Engineer: The target is a glyoxalase/fosfomycin resistance/dioxygenase domain-containing protein from Pseudomonadota: MVALKARTWLVAQTFHATALAHGGKSEGAPGLRPHYGKDFYVAYVRDPDGNKLAAVCRGFVELQEASS

The starting antibody Fv, with heavy (HC) and light (LC) chains each numbered sequentially, is: VH: QVQLQESGPGLVKPSQTLSLTCSFSGFSLSTDDVNIGWIRQPSGKGLEWLAHIIEGDLKSYNPSLKSRLTISKDTSKNQVSLKITSVTAADTAVYFCARILDDKLAFGSWGQGTLVTVSS VL: DIQMTQSTSSLSASVGDRVTITCRASQSISNNLNWYQQKPGKAVKLLIYWASRLQSGVPSRFSGSGSGTDYTLTISSLQQEDFATYFCQQSYPLPWTFGQGTKLEIK

Folding the sequences together gives this model.
Amino acid sequence: MVALKARTWLVAQTFHATALAHGGKSEGAPGLRPHYGKDFYVAYVRDPDGNKLAAVCRGFVELQEASS
Amino acid sequence: QVQLQESGPGLVKPSQTLSLTCSFSGFSLSTDDVNIGWIRQPSGKGLEWLAHIIEGDLKSYNPSLKSRLTISKDTSKNQVSLKITSVTAADTAVYFCARILDDKLAFGSWGQGTLVTVSS
Amino acid sequence: DIQMTQSTSSLSASVGDRVTITCRASQSISNNLNWYQQKPGKAVKLLIYWASRLQSGVPSRFSGSGSGTDYTLTISSLQQEDFATYFCQQSYPLPWTFGQGTKLEIK
Repeated sequence: MVALKARTWLVAQTFHATALAHGGKSEGAPGLRPHYGKDFYVAYVRDPDGNKLAAVCRGFVELQEASS
Repeated sequence: QVQLQESGPGLVKPSQTLSLTCSFSGFSLSTDDVNIGWIRQPSGKGLEWLAHIIEGDLKSYNPSLKSRLTISKDTSKNQVSLKITSVTAADTAVYFCARILDDKLAFGSWGQGTLVTVSS
Repeated sequence: DIQMTQSTSSLSASVGDRVTITCRASQSISNNLNWYQQKPGKAVKLLIYWASRLQSGVPSRFSGSGSGTDYTLTISSLQQEDFATYFCQQSYPLPWTFGQGTKLEIK
């Protein structure tokens, strides 16, 4: 699996939608995964060649307020 | 204060291309990370997200419009534009541009909207 | 695509009433839900984001709640300026989608 850094949540959202528009499949919708950390935001896709990709955003939103 | 204003043709004939412009004050596309979306409201219907353009010239389009949409930034004019090709009466709506708050995933500042009517 | 449903299209109330507007998603959206207020001749206004967080400058009589597929907007004591149309919107996956709106009218 290849993980790409996304500066913001919106970049992760846009990455996911773009991959789907070009024949990819969702492997997990954009969203927080609190199990990995309170500020861990990720989207998972599989491209048409079968590669699993992730867009990962960390530390973008203020930690205490965003994780509630 | 950030302000957005839509500009459009008012009336467009079927099969033509509808061109819309969003102008801003209070920030600059050349120096600021700014995220702009387009939303429309057909008469008697709800709101429909059309497209957005965000940092790094990244774009996303509503697939329901089947590639009829083109969104772009013009940093020299401090504008974002949307084009919709091959319009029909179903494209008659009030068109809004809005700033996307990337830490909220929400539309923060909206323009007041511009009515576009598709009529023969 | 996620369909957002506001089952009540119009709702009549008086100043001072407590009003609740509901919104249902066709699948779980994990609190990625926003509320907007629309008045004729004015720009649309963001009220609530992340299901329950109040946007800056919005009066505290507005609140949001819910989880999963079922969300609500509550106005605890209705004011004259609150008569408007209210929309919910999901921001879970793109395409982002809106409810059809609930018009709140004076009775």

Analyst: The structures are computed, and the binding effects are predicted from them rather than measured.

Engineer: What does L to E at HC position 105 do?

Analyst: HC L105, in CDR-H3, rests against target W9, L10, Q13 and Y41. The variant ranks about the same, so leucine stays. Glutamate hydrogen-bonds to the target's L10 backbone, but HC D33 loses its salt bridge to target R7, so gains and losses may cancel.

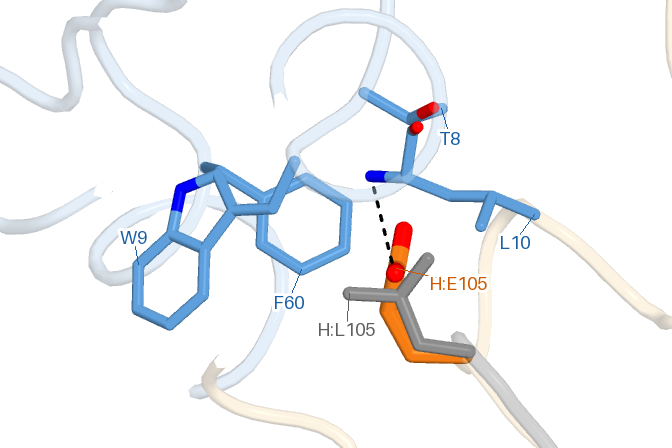
HC L to E at position 105 near target W9, L10 and F60, with the old binder overlaid on the new pose (old side chain gray, new orange, target blue). Each close-up shows one of several predicted models, with close polar atoms joined by dashes; the description keeps to bonds found in a majority of the models.

Engineer: And N to H at HC position 35?

Analyst: This CDR-H1 asparagine touches target L10. The variant ranks lower and is dropped. Histidine finds no stable contact, perhaps because its ring fits poorly beside that leucine.

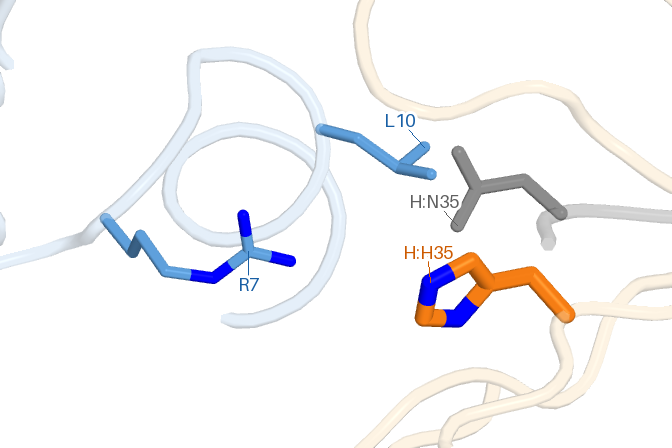
HC N to H at position 35, with target R7 and L10.

Engineer: What about L to P at HC position 105, the leucine against target W9, L10, Q13 and Y41?

Analyst: It ranks lower, so leucine remains. Proline keeps only W9 and Q13, the pose moves, and HC H52 loses its hydrogen bond to target T14. Proline's constrained backbone may reshape the loop.

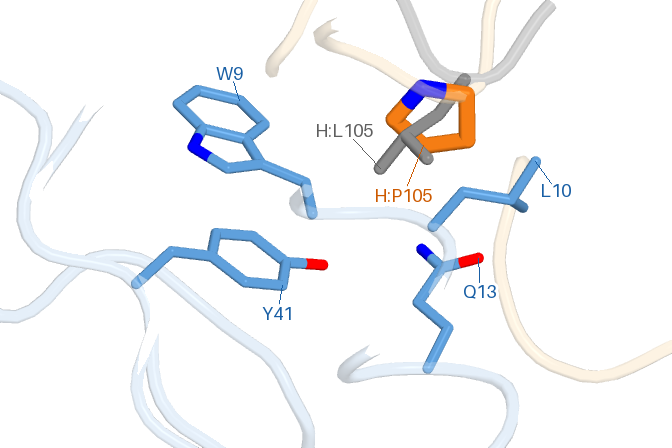
HC L to P at position 105, with target W9, L10, Q13 and Y41.

Engineer: How does W to T at LC position 96 fare?

Analyst: The CDR-L3 tryptophan lies against target L10. Replacing it ranks far lower. Threonine makes no lasting contact, and LC S91 and Y92 lose their backbone hydrogen bonds to target Q13. The large ring probably both covers the leucine and braces the loop.

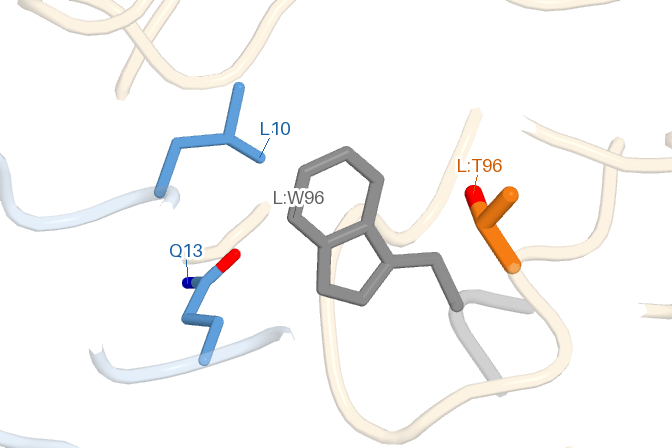
LC W to T at position 96, with target L10 and Q13.

Engineer: Suppose HC takes D to Q at position 103 together with L to E at position 105.

Analyst: In CDR-H3, D103 touches target F60, while L105 meets target W9, L10, Q13 and Y41. The pair ranks higher and becomes the working design. HC Q103 contacts target L63, and its backbone bonds to target Q64. HC E105 hydrogen-bonds to the backbone of target W9 and L10, plausibly capping the start of their helix, where free amide groups suit a carboxylate. Since glutamate alone changes little in rank, glutamine appears to contribute, either independently or in partnership.

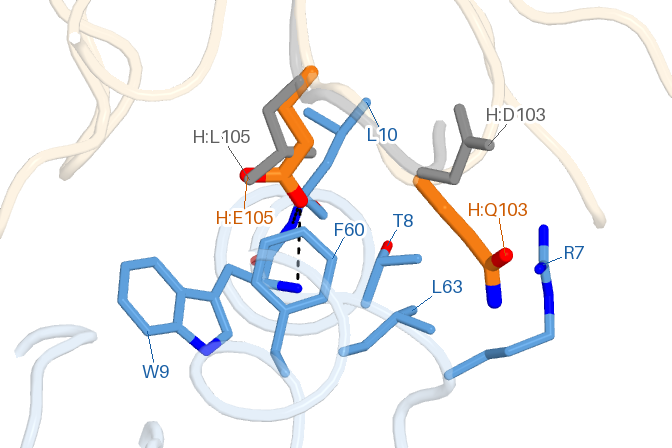
HC D to Q at position 103 and L to E at position 105 near target W9, L10, F60 and L63, with the old binder overlaid on the new pose.

Engineer: What comes of S to A at HC position 60?

Analyst: That CDR-H2 serine only grazes target T14 and A17. Alanine ranks higher and is carried forward. Its own contact stays marginal, but HC H52 now reaches target L10 and HC L58 reaches target F15, while some CDR-H3 packing goes. Removing the hydroxyl may let CDR-H2 settle against the helix.

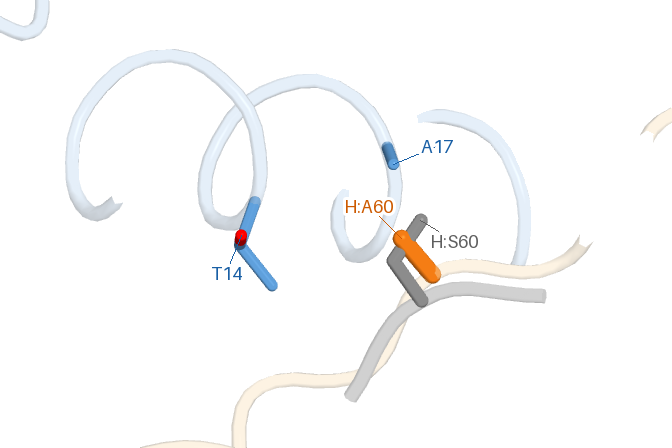
HC S to A at position 60, with target T14 and A17.

Engineer: And A to H at HC position 60, where alanine skims target T14 and A17?

Analyst: That ranks far lower, so alanine stays. No reliable pose emerges, leaving no contacts to interpret. The ring may simply be too large for the space.

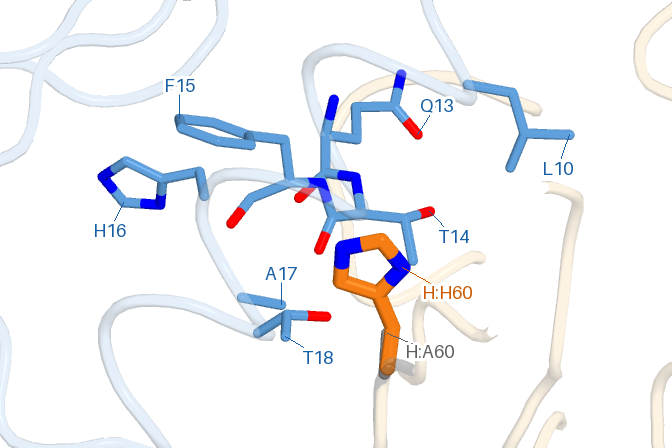
HC A to H at position 60, overlaid on the earlier design's pose, with target residues including T14, A17 and T18.

Engineer: What happens with P to A at LC position 93?

Analyst: This CDR-L3 proline has only slight contact with target Q13 and Y41. The variant ranks higher, and the substitution joins the working design. Alanine touches them just as lightly, so the contacts don't explain the gain.

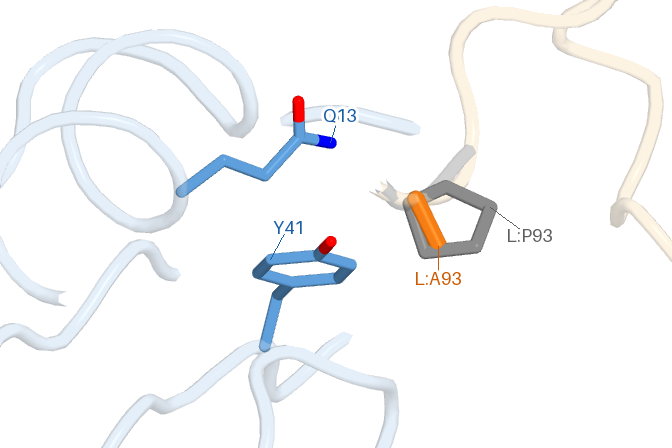
LC P to A at position 93, with target Q13 and Y41.

Engineer: How about I to Y at HC position 54?

Analyst: The CDR-H2 isoleucine nestles among target L10, V11 and T14. Tyrosine ranks far lower. It retains only V11, suggesting that a compact, branched side chain fits this helical surface better than a long aromatic one.

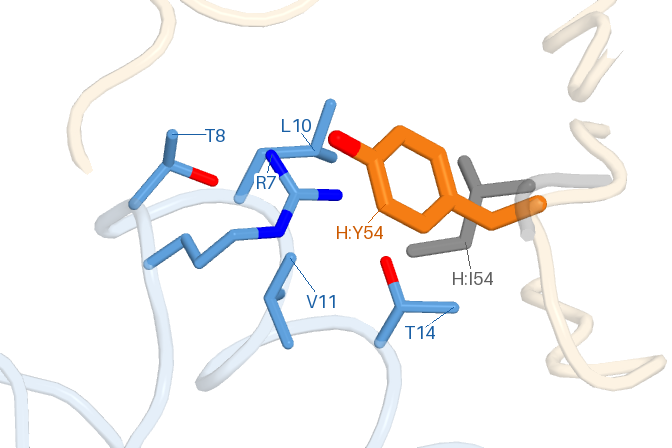
HC I to Y at position 54, with target residues including L10, V11 and T14.

Engineer: And R to K at LC position 53?

Analyst: This CDR-L2 arginine bonds to the backbone of target Q64 and E65 and touches S68. The ranking is essentially unchanged, and arginine is retained. Lysine bonds to the backbone of target Q64 and S67, so either long donor seems adequate.

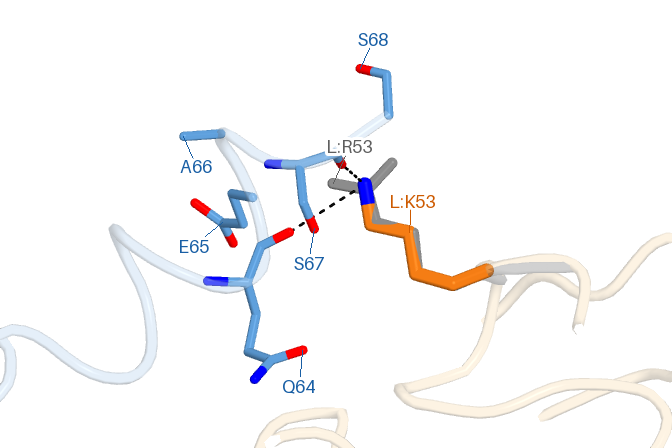
LC R to K at position 53, with target Q64 through S68.

Engineer: What does Y to H at LC position 49 do?

Analyst: The framework tyrosine just brushes target Q64. The variant ranks about level and isn't adopted. Histidine is equally peripheral, which probably explains the indifference.

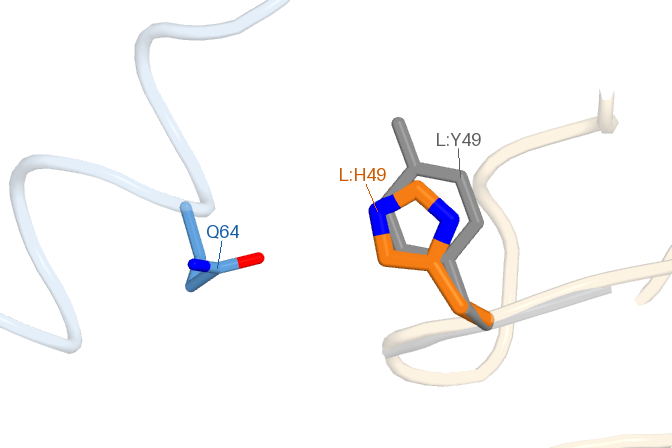
LC Y to H at position 49, with target Q64.

Engineer: How does N to Y at LC position 32 compare?

Analyst: In the working design, this CDR-L1 asparagine sits against target W9. The variant ranks far lower. Tyrosine reaches target W9, F60 and V61, but LC S30 and W50 both lose contact with W9. Its bulk seems to displace its neighbors' packing.

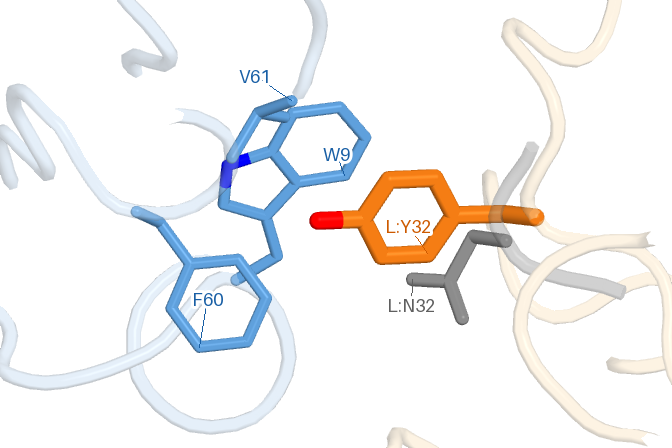
LC N to Y at position 32, with target W9, F60 and V61.

Engineer: What if D to E at HC position 102 accompanies N to Y at LC position 32?

Analyst: HC D102, in CDR-H3, forms a salt bridge with target R7, and LC N32 touches target W9. Together the substitutions rank far lower than the working design. Glutamate keeps the bridge and adds a hydrogen bond to target T8, but the same packing on W9 disappears. Tyrosine's result alone makes it the likely cause.

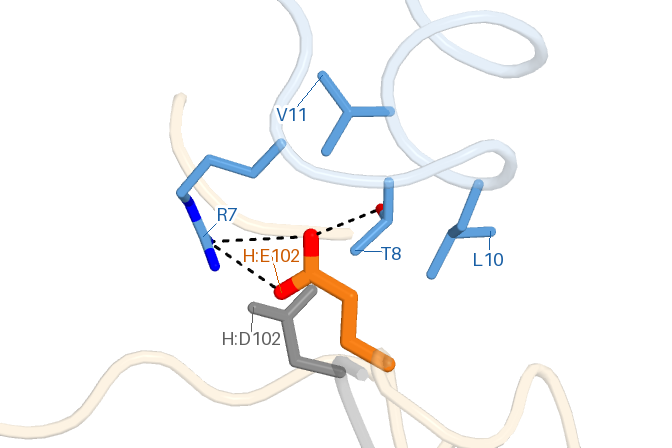
HC D to E at position 102, with target R7, T8, L10 and V11.

Engineer: And L to H at HC position 58 with W to Y at LC position 50?

Analyst: The CDR-H2 leucine covers target T14, F15 and T18, and the CDR-L2 tryptophan spans target W9, F60, V61 and Q64. This variant ranks far lower. Histidine hardly reaches T14 and T18, and tyrosine keeps only Q64. Both give up hydrophobic packing, so either or both could be responsible.

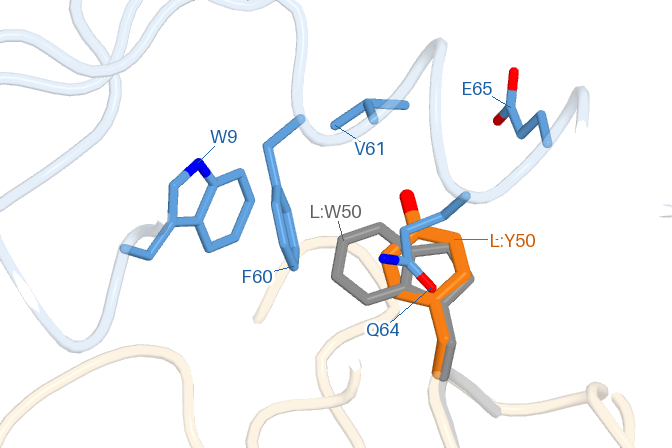
LC W to Y at position 50, with target residues including W9, F60, V61 and Q64.

Engineer: What about A to V at HC position 60 with Y to M at LC position 92?

Analyst: The alanine grazes target T14 and A17. The CDR-L3 tyrosine lies against target W9, L32 and Y41 and bonds to the L32 backbone. The combination ranks far lower. Methionine preserves the packing but lacks that bond, while valine presses on T14 and A17 and HC L58 loses target F15. Crowding or the missing hydroxyl could explain it, but the effects can't be separated.

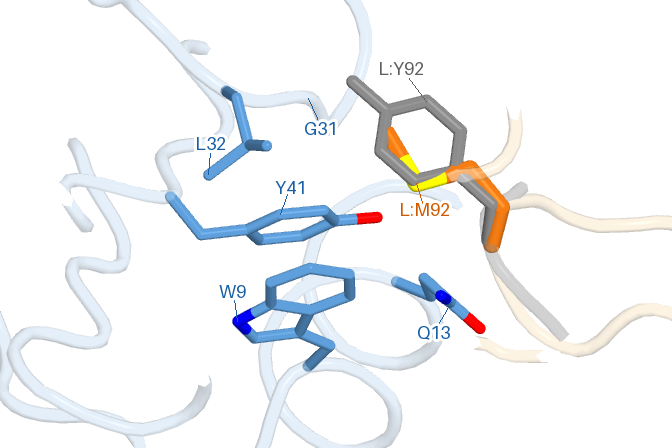
LC Y to M at position 92, with target residues including W9, L32 and Y41.

Engineer: Which design is best overall?

Analyst: The working design, carrying HC A60, Q103 and E105 and LC A93. It ranks far higher than the start, with a confidently predicted interface: VH: QVQLQESGPGLVKPSQTLSLTCSFSGFSLSTDDVNIGWIRQPSGKGLEWLAHIIEGDLKAYNPSLKSRLTISKDTSKNQVSLKITSVTAADTAVYFCARILDQKEAFGSWGQGTLVTVSS VL: DIQMTQSTSSLSASVGDRVTITCRASQSISNNLNWYQQKPGKAVKLLIYWASRLQSGVPSRFSGSGSGTDYTLTISSLQQEDFATYFCQQSYALPWTFGQGTKLEIK

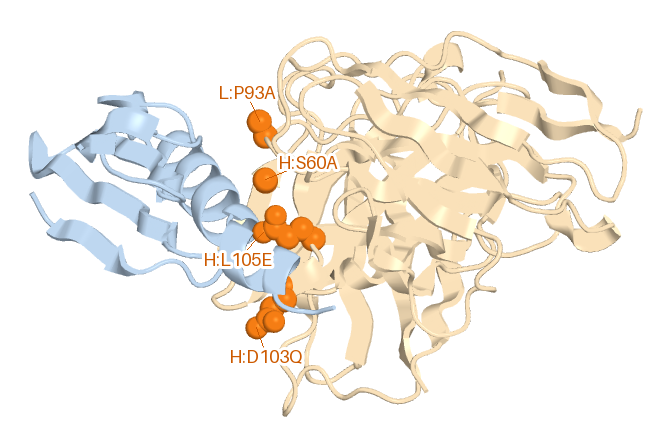
The final complex, with the target pale blue, the binder pale orange and the substituted side chains as orange spheres.

Engineer: So what does this target want from a binder?

Analyst: The predictions favor fitted hydrophobic packing around target W9, L10 and their helix: tryptophans at LC 50 and 96, tyrosine at LC 92, and aliphatic side chains at HC 54 and 58. Of these, only LC 96 and HC 54 are tested singly.

Among polar contacts, they favor HC E105 against the helix's backbone, paired with HC Q103. HC E55 and D102 form salt bridges with target R7, and LC 53 accepts arginine or lysine. Alanine is preferred at HC 60 and LC 93.

They disfavor proline at HC 105 and bulky rings at HC 35, 54 and 60 or LC 32, where a larger side chain can cost more packing than it adds.